Side-chain changes in a minibinder against a family 9 glycosyltransferase

The target is a glycosyltransferase family 9 protein from Enterobacteriaceae. Its site combines a largely hydrophobic helical surface with neighboring loops and several charged side chains.

Target sequence: TSDGNGSHASTLKSPSYTKSVSWQHYPLSDDVLDEVREEMRSLGSYIALNLEGSSQERTFSLSIAENLIAKTQSETDMPIVIVYGPKGEDKARALVDCYNNVYRLSLSPSIKCSAAIIKDAYMAITPDTSILHMASAYNTPVVAIYADYKTRWPAMADVSESVAVGQKIDNISLDEFAKALKSVLARI

The starting binder, 63 residues long: LPNETEAQRRARPRIEYLVMAVYLQNPGVTDDEFRRIMAAVDRNDFDLAMALAYEALDRLFNQ

Structure prediction before any mutation:
């Protein structure tokens, strides 16, 4: 196998672990994925916008989220689908209510729902969170937004751009965001 | 890897990257969960690996 980037995923196989797994392989439940895909089918191609990271410093305020939406809508007519965790529902509702062509799932937020949205998205816009890593895994084009100039977890999608913002992602430069967004859109 | 499709070969580094990020960035993900995920990765069952990773993350977010 090829060596990847600086990640040593292949070297992290547990030493106590053999090639054969001693427990029974579990079948996957895909009911949530099917529901998400059915709900999203009517939108066609869409852009996923994740507003949340692991902390408040890595989570966009409502006003910045509105600016990101407006910038995105100036570049494309595609629907925007908001990705959010349990604590972001009010913000997501406000955005859907205030902007045309902005959507959220009717289902309760979950990691599986977010993953399904990212897997089928035309592209994703996200802080450095598990959502970014989902985009990397599914090779979904992505604009990654970092609160730290020295990231350990770059995007791995073939089409990606990054925007670094010192300490707080709310300080993002909308001009730098627009450049990254245009670059990703042109490369898809 | 033998019997790995071209699509699997191209996806493997990205899947391994996600699995490592899940494990290293989330201290609550257990060694048992990680072992199950990596076993699926080793068999090129990336759909299962992703599903197991998501279940582990959902468990943590629902605590």
């Amino acid at each position: 196998t090829s060596d990847g980037n600086g990640s040593h995923a292949s070297t992290l196989k547990s030493p106590s672990y053999t090639k054969s797994v001693s427990w029974q392989h579990y079948p996957l439940s895909d009911d949530v994925l099917d529901e998400v895909r059915e709900e999203m089918r009517s939108l066609g191609s869409y852009i996923a916008l994740n507003l949340e990271g692991s902390s408040q410093e890595r989570t966009f305020s409502l006003s910045i989220a509105e600016n990101l939406i407006a910038k995105t809508q100036s570049e494309t007519d595609m629907p925007i689908v908001i990705v959010y965790g349990p604590k972001g529902e009010d913000k997501a509702r406000a955005l859907v209510d205030c902007y045309n062509n902005v959507y959220r799932l009717s289902l309760s937020p979950s990691i599986k729902c977010s993953a399904a949205i990212i897997k089928d998205a035309y592209m994703a816009i996200t802080p450095d969170t598990s959502i970014l890593h989902m985009a990397s895994a599914y090779n979904t084009p992505v604009v990654a937004i970092y609160a730290d100039y020295k990231t350990r977890w770059p995007a791995m999608a073939d089409v990606s751009e990054s925007v670094a913002v010192g300490q707080k992602i709310d300080n993002i430069s909308l001009d730098e965001f627009a450049k990254a967004l245009k670059s990703v859109l042109a490369r898809i | 890897l033998p019997n790995e499709t071209e699509a699997q070969r191209r996806a493997r580094p990205r899947i391994e990257y996600l699995v490592m990020a899940v494990y290293l960035q989330n201290p609550g993900v257990t060694d048992d969960e990680f072992r199950r995920i990596m076993a699926a990765v080793d068999r090129n069952d990336f759909d299962l690996a992703m599903a197991l990773a998501y279940e582990a993350l959902d468990r943590l977010f629902n605590q």

Nothing here has been measured: the structures and the effects on binding all come from computational prediction.

At the start, the binder's first helix lies against target residues H133, M134, S136 and A137 and the loop carrying W153 and M156. Its third helix meets target residues I111, K112, A115 and Y138. Each candidate is made from, and compared with, the best design so far, called the parent sequence. Changes always refer to binder residues.

Does L48H sacrifice binding strength? No, predicted strength is preserved. On the binder's third helix, leucine only grazes target Y26. Histidine rests against target L28 instead, while binder A51 loses its contact with that residue. One peripheral contact seems to be traded for another, and the parent sequence stays as it is.

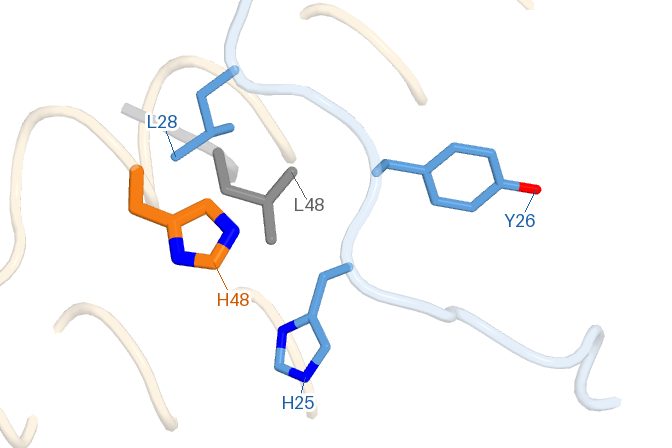
L48H beside target H25, Y26 and L28, with the old side chain in gray, the new one in orange and target residues in blue. Dashes in these pictures mark polar contacts in a single prediction; the text follows the consensus of the predictions, so the two can differ.

Does I15W leave the binder's affinity intact? No, predicted affinity actually increases, and by a lot. Isoleucine, on the first helix, hardly reaches target A137. Tryptophan lies against both A137 and Y138 and hydrogen bonds to the A137 backbone, so its broad ring and its NH donor probably both help. The binder also shifts: its D47 forms a salt bridge with target K119, its M50 takes over target A115 and M134 from its Y54, and its A51 leaves target L28. I15W is carried forward.

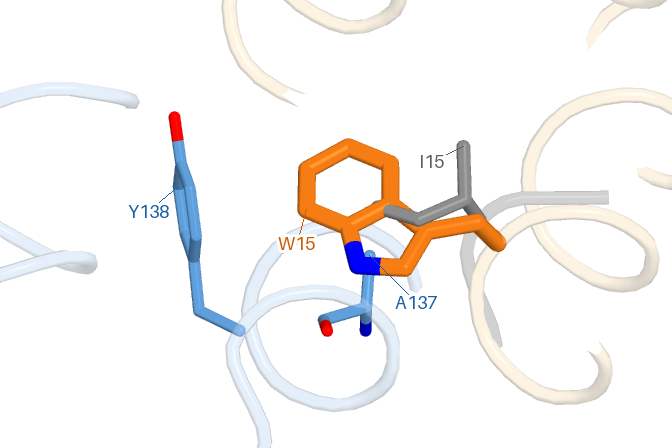
I15W with target A137 and Y138.

What happens to binding in the W15M variant? It likely goes down sharply. Methionine still touches target A137 but gives up the backbone hydrogen bond and the contact with target Y138. The binder moves, and new contacts, including those of its F61 with target G85 and P86, do not make up the difference. A flexible hydrophobic chain appears to be a poor substitute for the indole ring, so W15 stays.

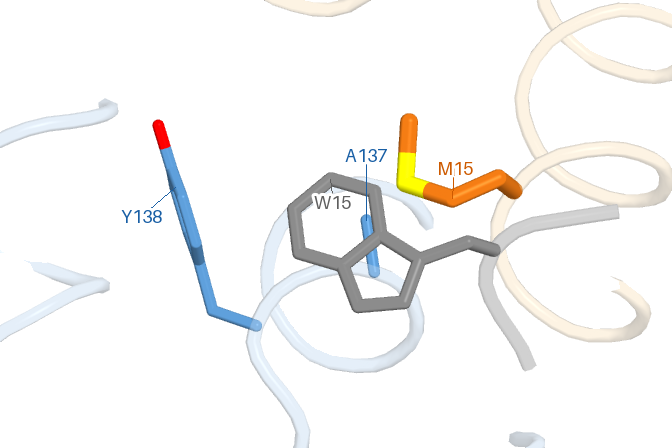
W15M with target A137 and Y138.

If we swap in the variant with Q25R and L48E, does the binder hold onto the target any differently? Yes, it is predicted to lose much of its hold. In the parent sequence, first-helix Q25 hydrogen bonds to target H133 and leans on W153, while binder L48 touches target Y26. The candidate cannot be placed reliably, so its contacts are unknown. Either new charge could be responsible, and neither change is kept.

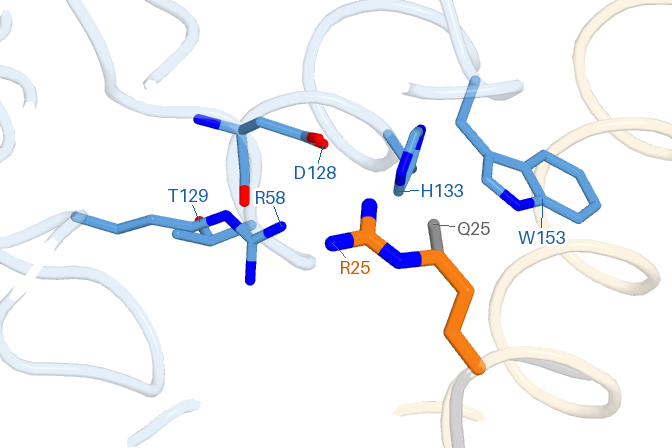
Q25R overlaid on the parent's pose, near target D128, H133 and W153.

Does R14L weaken or strengthen binding to the target? It greatly weakens modelled binding. R14, on the first helix, hydrogen bonds to the backbone of target S136 and stretches along N139 and M156. Leucine is shorter and its side chain cannot donate a hydrogen bond, which may be why no dependable bound arrangement emerges. The arginine remains.

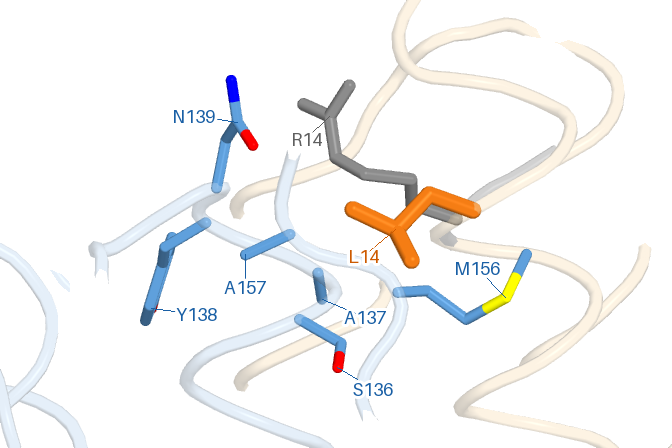
R14L overlaid on the parent's pose, near target S136, N139 and M156.

Is D47F a neutral change as far as binding goes? No, it is predicted to be highly detrimental. The third-helix aspartate pairs with target K119, whereas phenylalanine would offer that lysine a bulky, uncharged ring. Losing the salt bridge is a plausible cause, though the candidate's placement is too uncertain to confirm it. D47 is retained.

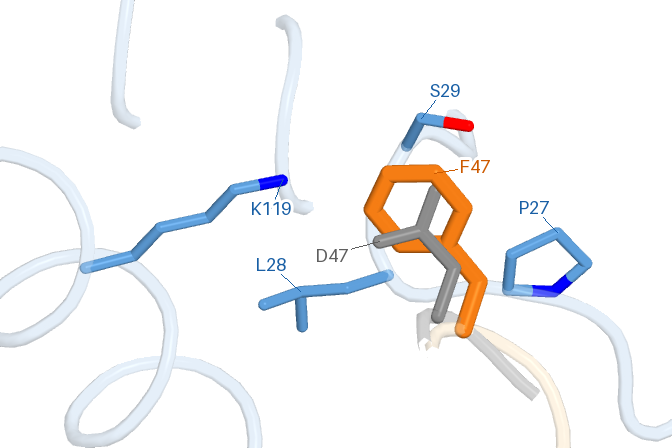
D47F overlaid on the parent's pose, near target P27, L28 and K119.

Do M50W and A51F together sacrifice binding strength? Yes, a great deal of predicted strength is lost. On the third helix, M50 fits among target A115, M134 and Y138, and binder A51 just brushes target P27. Two large rings may crowd this face, but the candidate has no convincing position on the target and the two effects cannot be separated. Both changes are dropped.

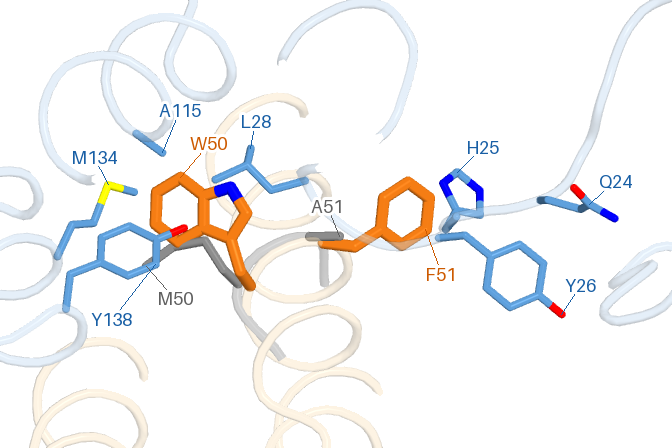
M50W and A51F overlaid on the parent's pose, near target L28, A115, M134 and Y138.

Do A21L and L57Y leave affinity intact? No, computed affinity drops steeply. The small A21 of the first helix tucks against target H133 and W153, while L57 of the third helix meets target I111. Both replacements add bulk where the surfaces already touch, which could push them apart. No trustworthy complex is available to show which matters more, and the parent sequence stands.

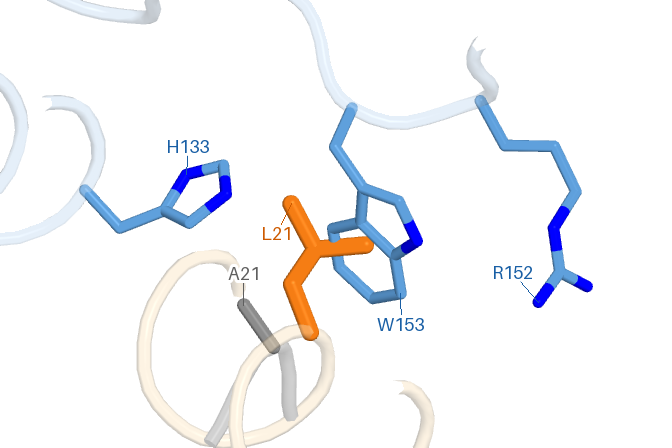
A21L overlaid on the parent's pose, near target H133, R152 and W153.

What happens to binding in the L18N variant? It likely falls a long way. L18, on the first helix, covers target H133, M134 and A137. With asparagine, the binder finds no clear resting place, probably because a polar amide is costly to bury against this mostly nonpolar patch. The leucine is kept.

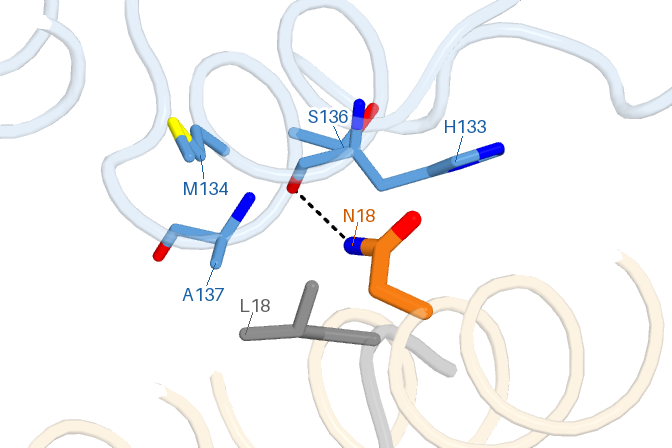
L18N with target H133, M134, S136 and A137.

If we swap in Y54P and E55D, does the binder hold on any differently? Yes, its modelled hold is far weaker. Binder Y54 lies against target I111 and K112, while binder E55 has no lasting partner. Proline removes the ring and may distort the third helix, making it the likelier culprit, but the changes come together and their new contacts are unresolved. Neither is adopted.

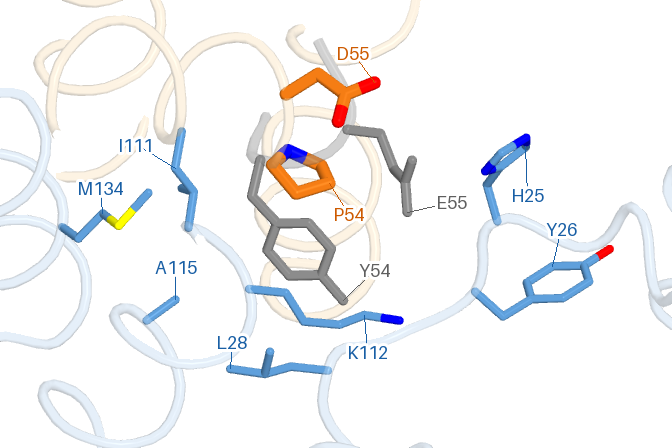
Y54P and E55D overlaid on the parent's pose, near target I111, K112 and A115.

Do W15L and Y54D weaken or strengthen binding? They are expected to weaken it severely. Leucine cannot reproduce the tryptophan's hydrogen bond to target A137 and has less surface to offer Y138. Aspartate puts a charge where the tyrosine meets the target's hydrophobic I111. Both helices may therefore lose grip, although the binder's position is too doubtful to tell. The parent sequence is unchanged.

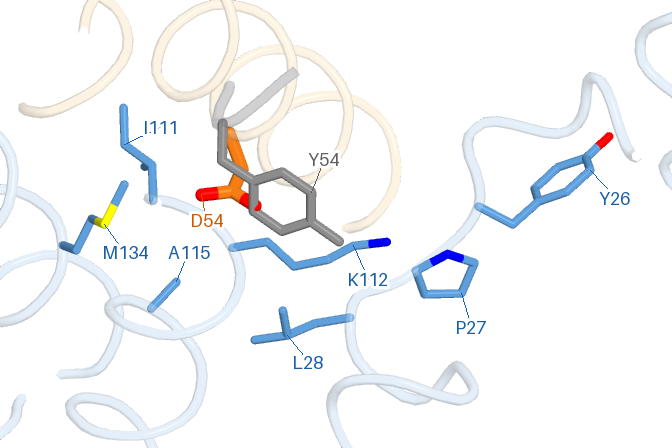
Y54D overlaid on the parent's pose, near target I111, K112 and A115.

Is the pairing of M20V and F61I neutral for binding? No, it is strongly detrimental in the prediction. First-helix M20 touches target W153, and third-helix F61 touches target I111. Valine and isoleucine both branch close to the backbone, which helices tend to disfavor, but without a reliable complex the cause remains open. The pair is set aside.

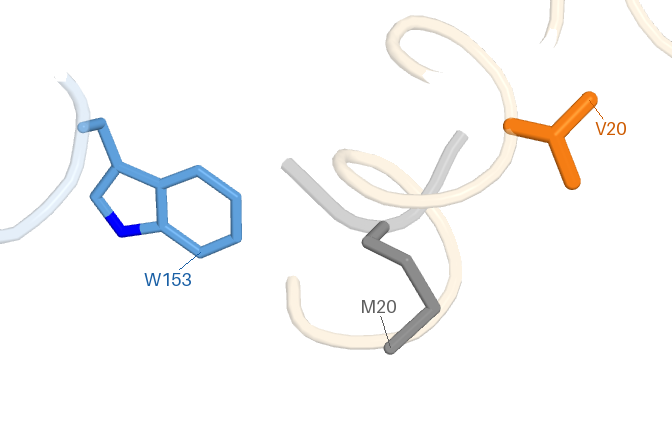
M20V overlaid on the parent's pose, near target W153.

Does L48R sacrifice binding strength? Yes, predicted strength falls heavily. Leucine rests on target Y26, and with arginine the binder no longer docks in a definite way. Histidine is tolerated here, so leucine itself seems dispensable. A full charge may be the difficulty, which would also fit the candidate containing L48E, but the contacts do not settle this. L48 stays.

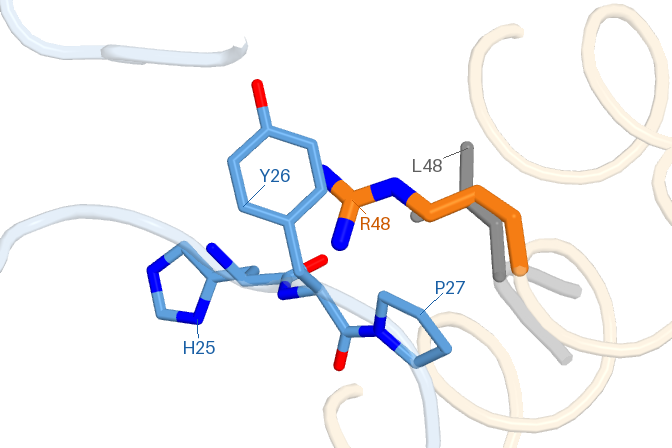
L48R overlaid on the parent's pose, near target H25, Y26 and P27.

Do A53V and F61E leave affinity intact? No, computed affinity actually rises, by a wide margin. Both sit on the third helix. A53 has no consistent target contact, and valine just reaches target M134. F61 lies against target I111, whereas glutamate only skims I111 and P86. The binder shifts, its M20 leaving target W153 and its D58 no longer resting on target I111.

These contacts do not explain the gain. Valine might fill space beside the interface, and glutamate might suit a partly exposed helix end, but neither can be credited alone. Both join W15 in the new parent sequence.

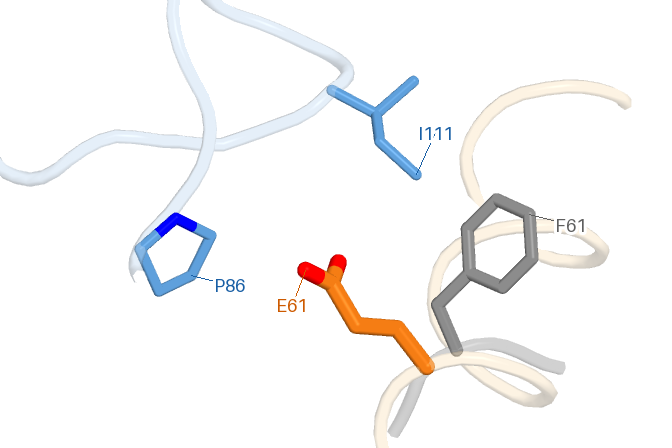
F61E with target P86 and I111.

What happens to binding in the variant with L1P and Y17Q? It likely stays put. Binder position 1, in a loop, makes no lasting target contact with either side chain. On the first helix, glutamine matches the tyrosine's contacts with target W153 and M156 and its hydrogen bond to the P154 backbone. As the binder moves, its D58 gains packing and a backbone hydrogen bond at target I111, while its Q25 loses the hydrogen bond to target H133. Neither change is carried forward.

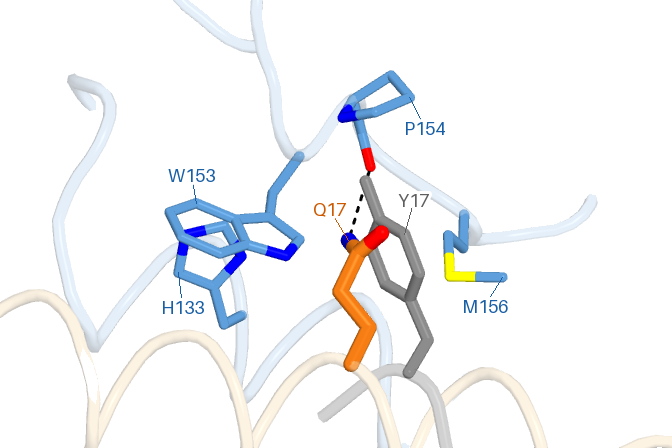
Y17Q with target H133, W153, P154 and M156.

If we swap in W15F and Y17Q, does the binder hold on any differently? Yes, it is predicted to hold on far less well. Glutamine again preserves the tyrosine's contacts, which points to W15F as the probable cause. Phenylalanine touches target A137 but loses Y138 and the backbone hydrogen bond. In the shifted complex, binder R14 trades its hydrogen bonds to target S136 and A137 for one to M156 and a salt bridge with D158, and binder L18 slips off target A137. The parent sequence stands.

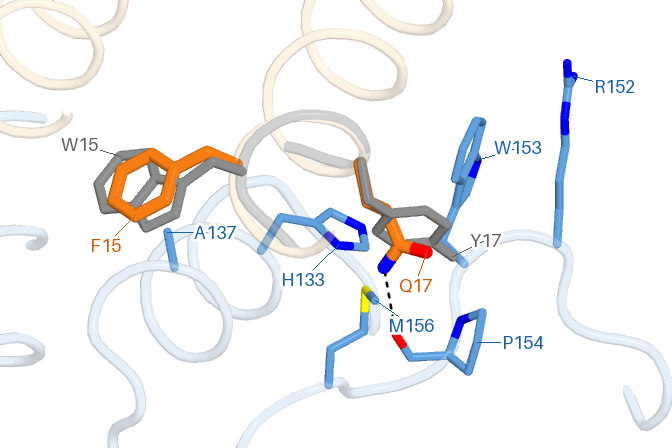
W15F and Y17Q, with the parent binder overlaid on the new pose, near target A137, W153, P154 and M156.

Does R14E weaken or strengthen binding? It weakens predicted binding drastically. In the parent sequence, R14 hydrogen bonds to the backbones of target S136 and A137. Glutamate cannot donate those bonds and may be repelled by nearby target D158, though its actual placement is uncertain. Since uncharged leucine also fares badly, losing the arginine's reach and donors is the simpler explanation. R14 is kept.

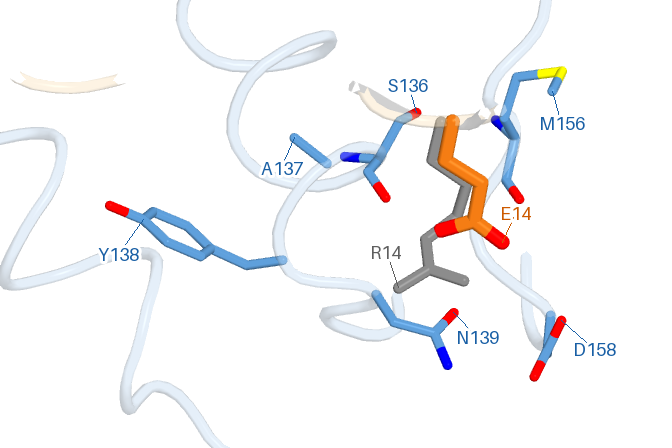
R14E overlaid on the parent's pose, near target S136, A137 and D158.

Is Y17Q alone a neutral change for binding? Yes, it is predicted to be about neutral. Glutamine keeps the contacts with target W153, P154 and M156. Binder M20 regains target W153, while binder Q25 lets go of both H133 and W153. This result ties the large loss in the W15F and Y17Q candidate to W15F. With no clear gain, the parent sequence keeps Y17.

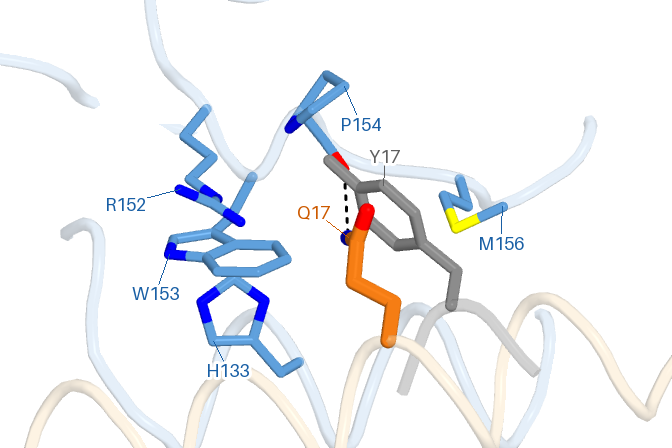
Y17Q with target H133, R152, W153, P154 and M156.

The best design overall carries I15W, A53V and F61E. It is predicted to bind far better than the starting binder, and its interface is modelled with confidence.

Its sequence: LPNETEAQRRARPRWEYLVMAVYLQNPGVTDDEFRRIMAAVDRNDFDLAMALVYEALDRLENQ

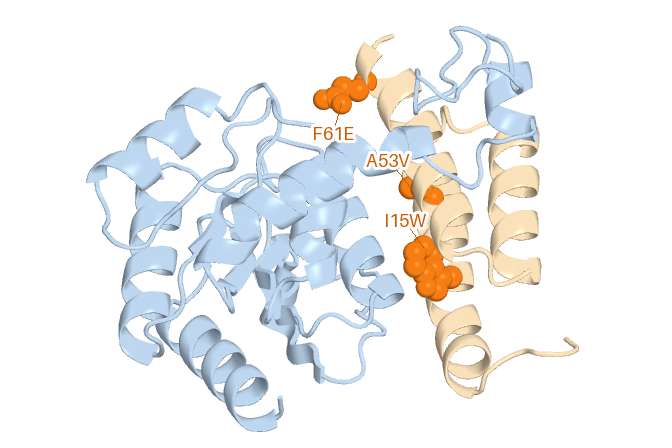
The whole final complex, with the target in pale blue, the binder in pale orange and the side chains that differ from the start as orange spheres.

What does this target want from a binder? The predictions favor a first helix anchored around target A137. That means tryptophan at binder position 15 for broad packing and a backbone hydrogen bond, arginine at 14 to bond to the same stretch of backbone, and a hydrophobic leucine at 18. Binder Y17, A21, L24 and Q25 gather around target W153, and position 17 accepts glutamine as well as tyrosine.

On the third helix, the favored design sets M50 against target A115, M134 and Y138, and places binder Y54 and L57 against target I111. Valine at 53 and glutamate at 61 are favored as a pair, and aspartate is preferred to phenylalanine at 47.

The predictions argue against methionine or phenylalanine at binder position 15, leucine or glutamate at 14, asparagine at 18 and arginine at 48. More tentatively, because these changes appear only in pairs, they disfavor extra bulk at 21, 50, 51 and 57, arginine at 25, glutamate at 48, proline or aspartate at 54, and M20V combined with F61I.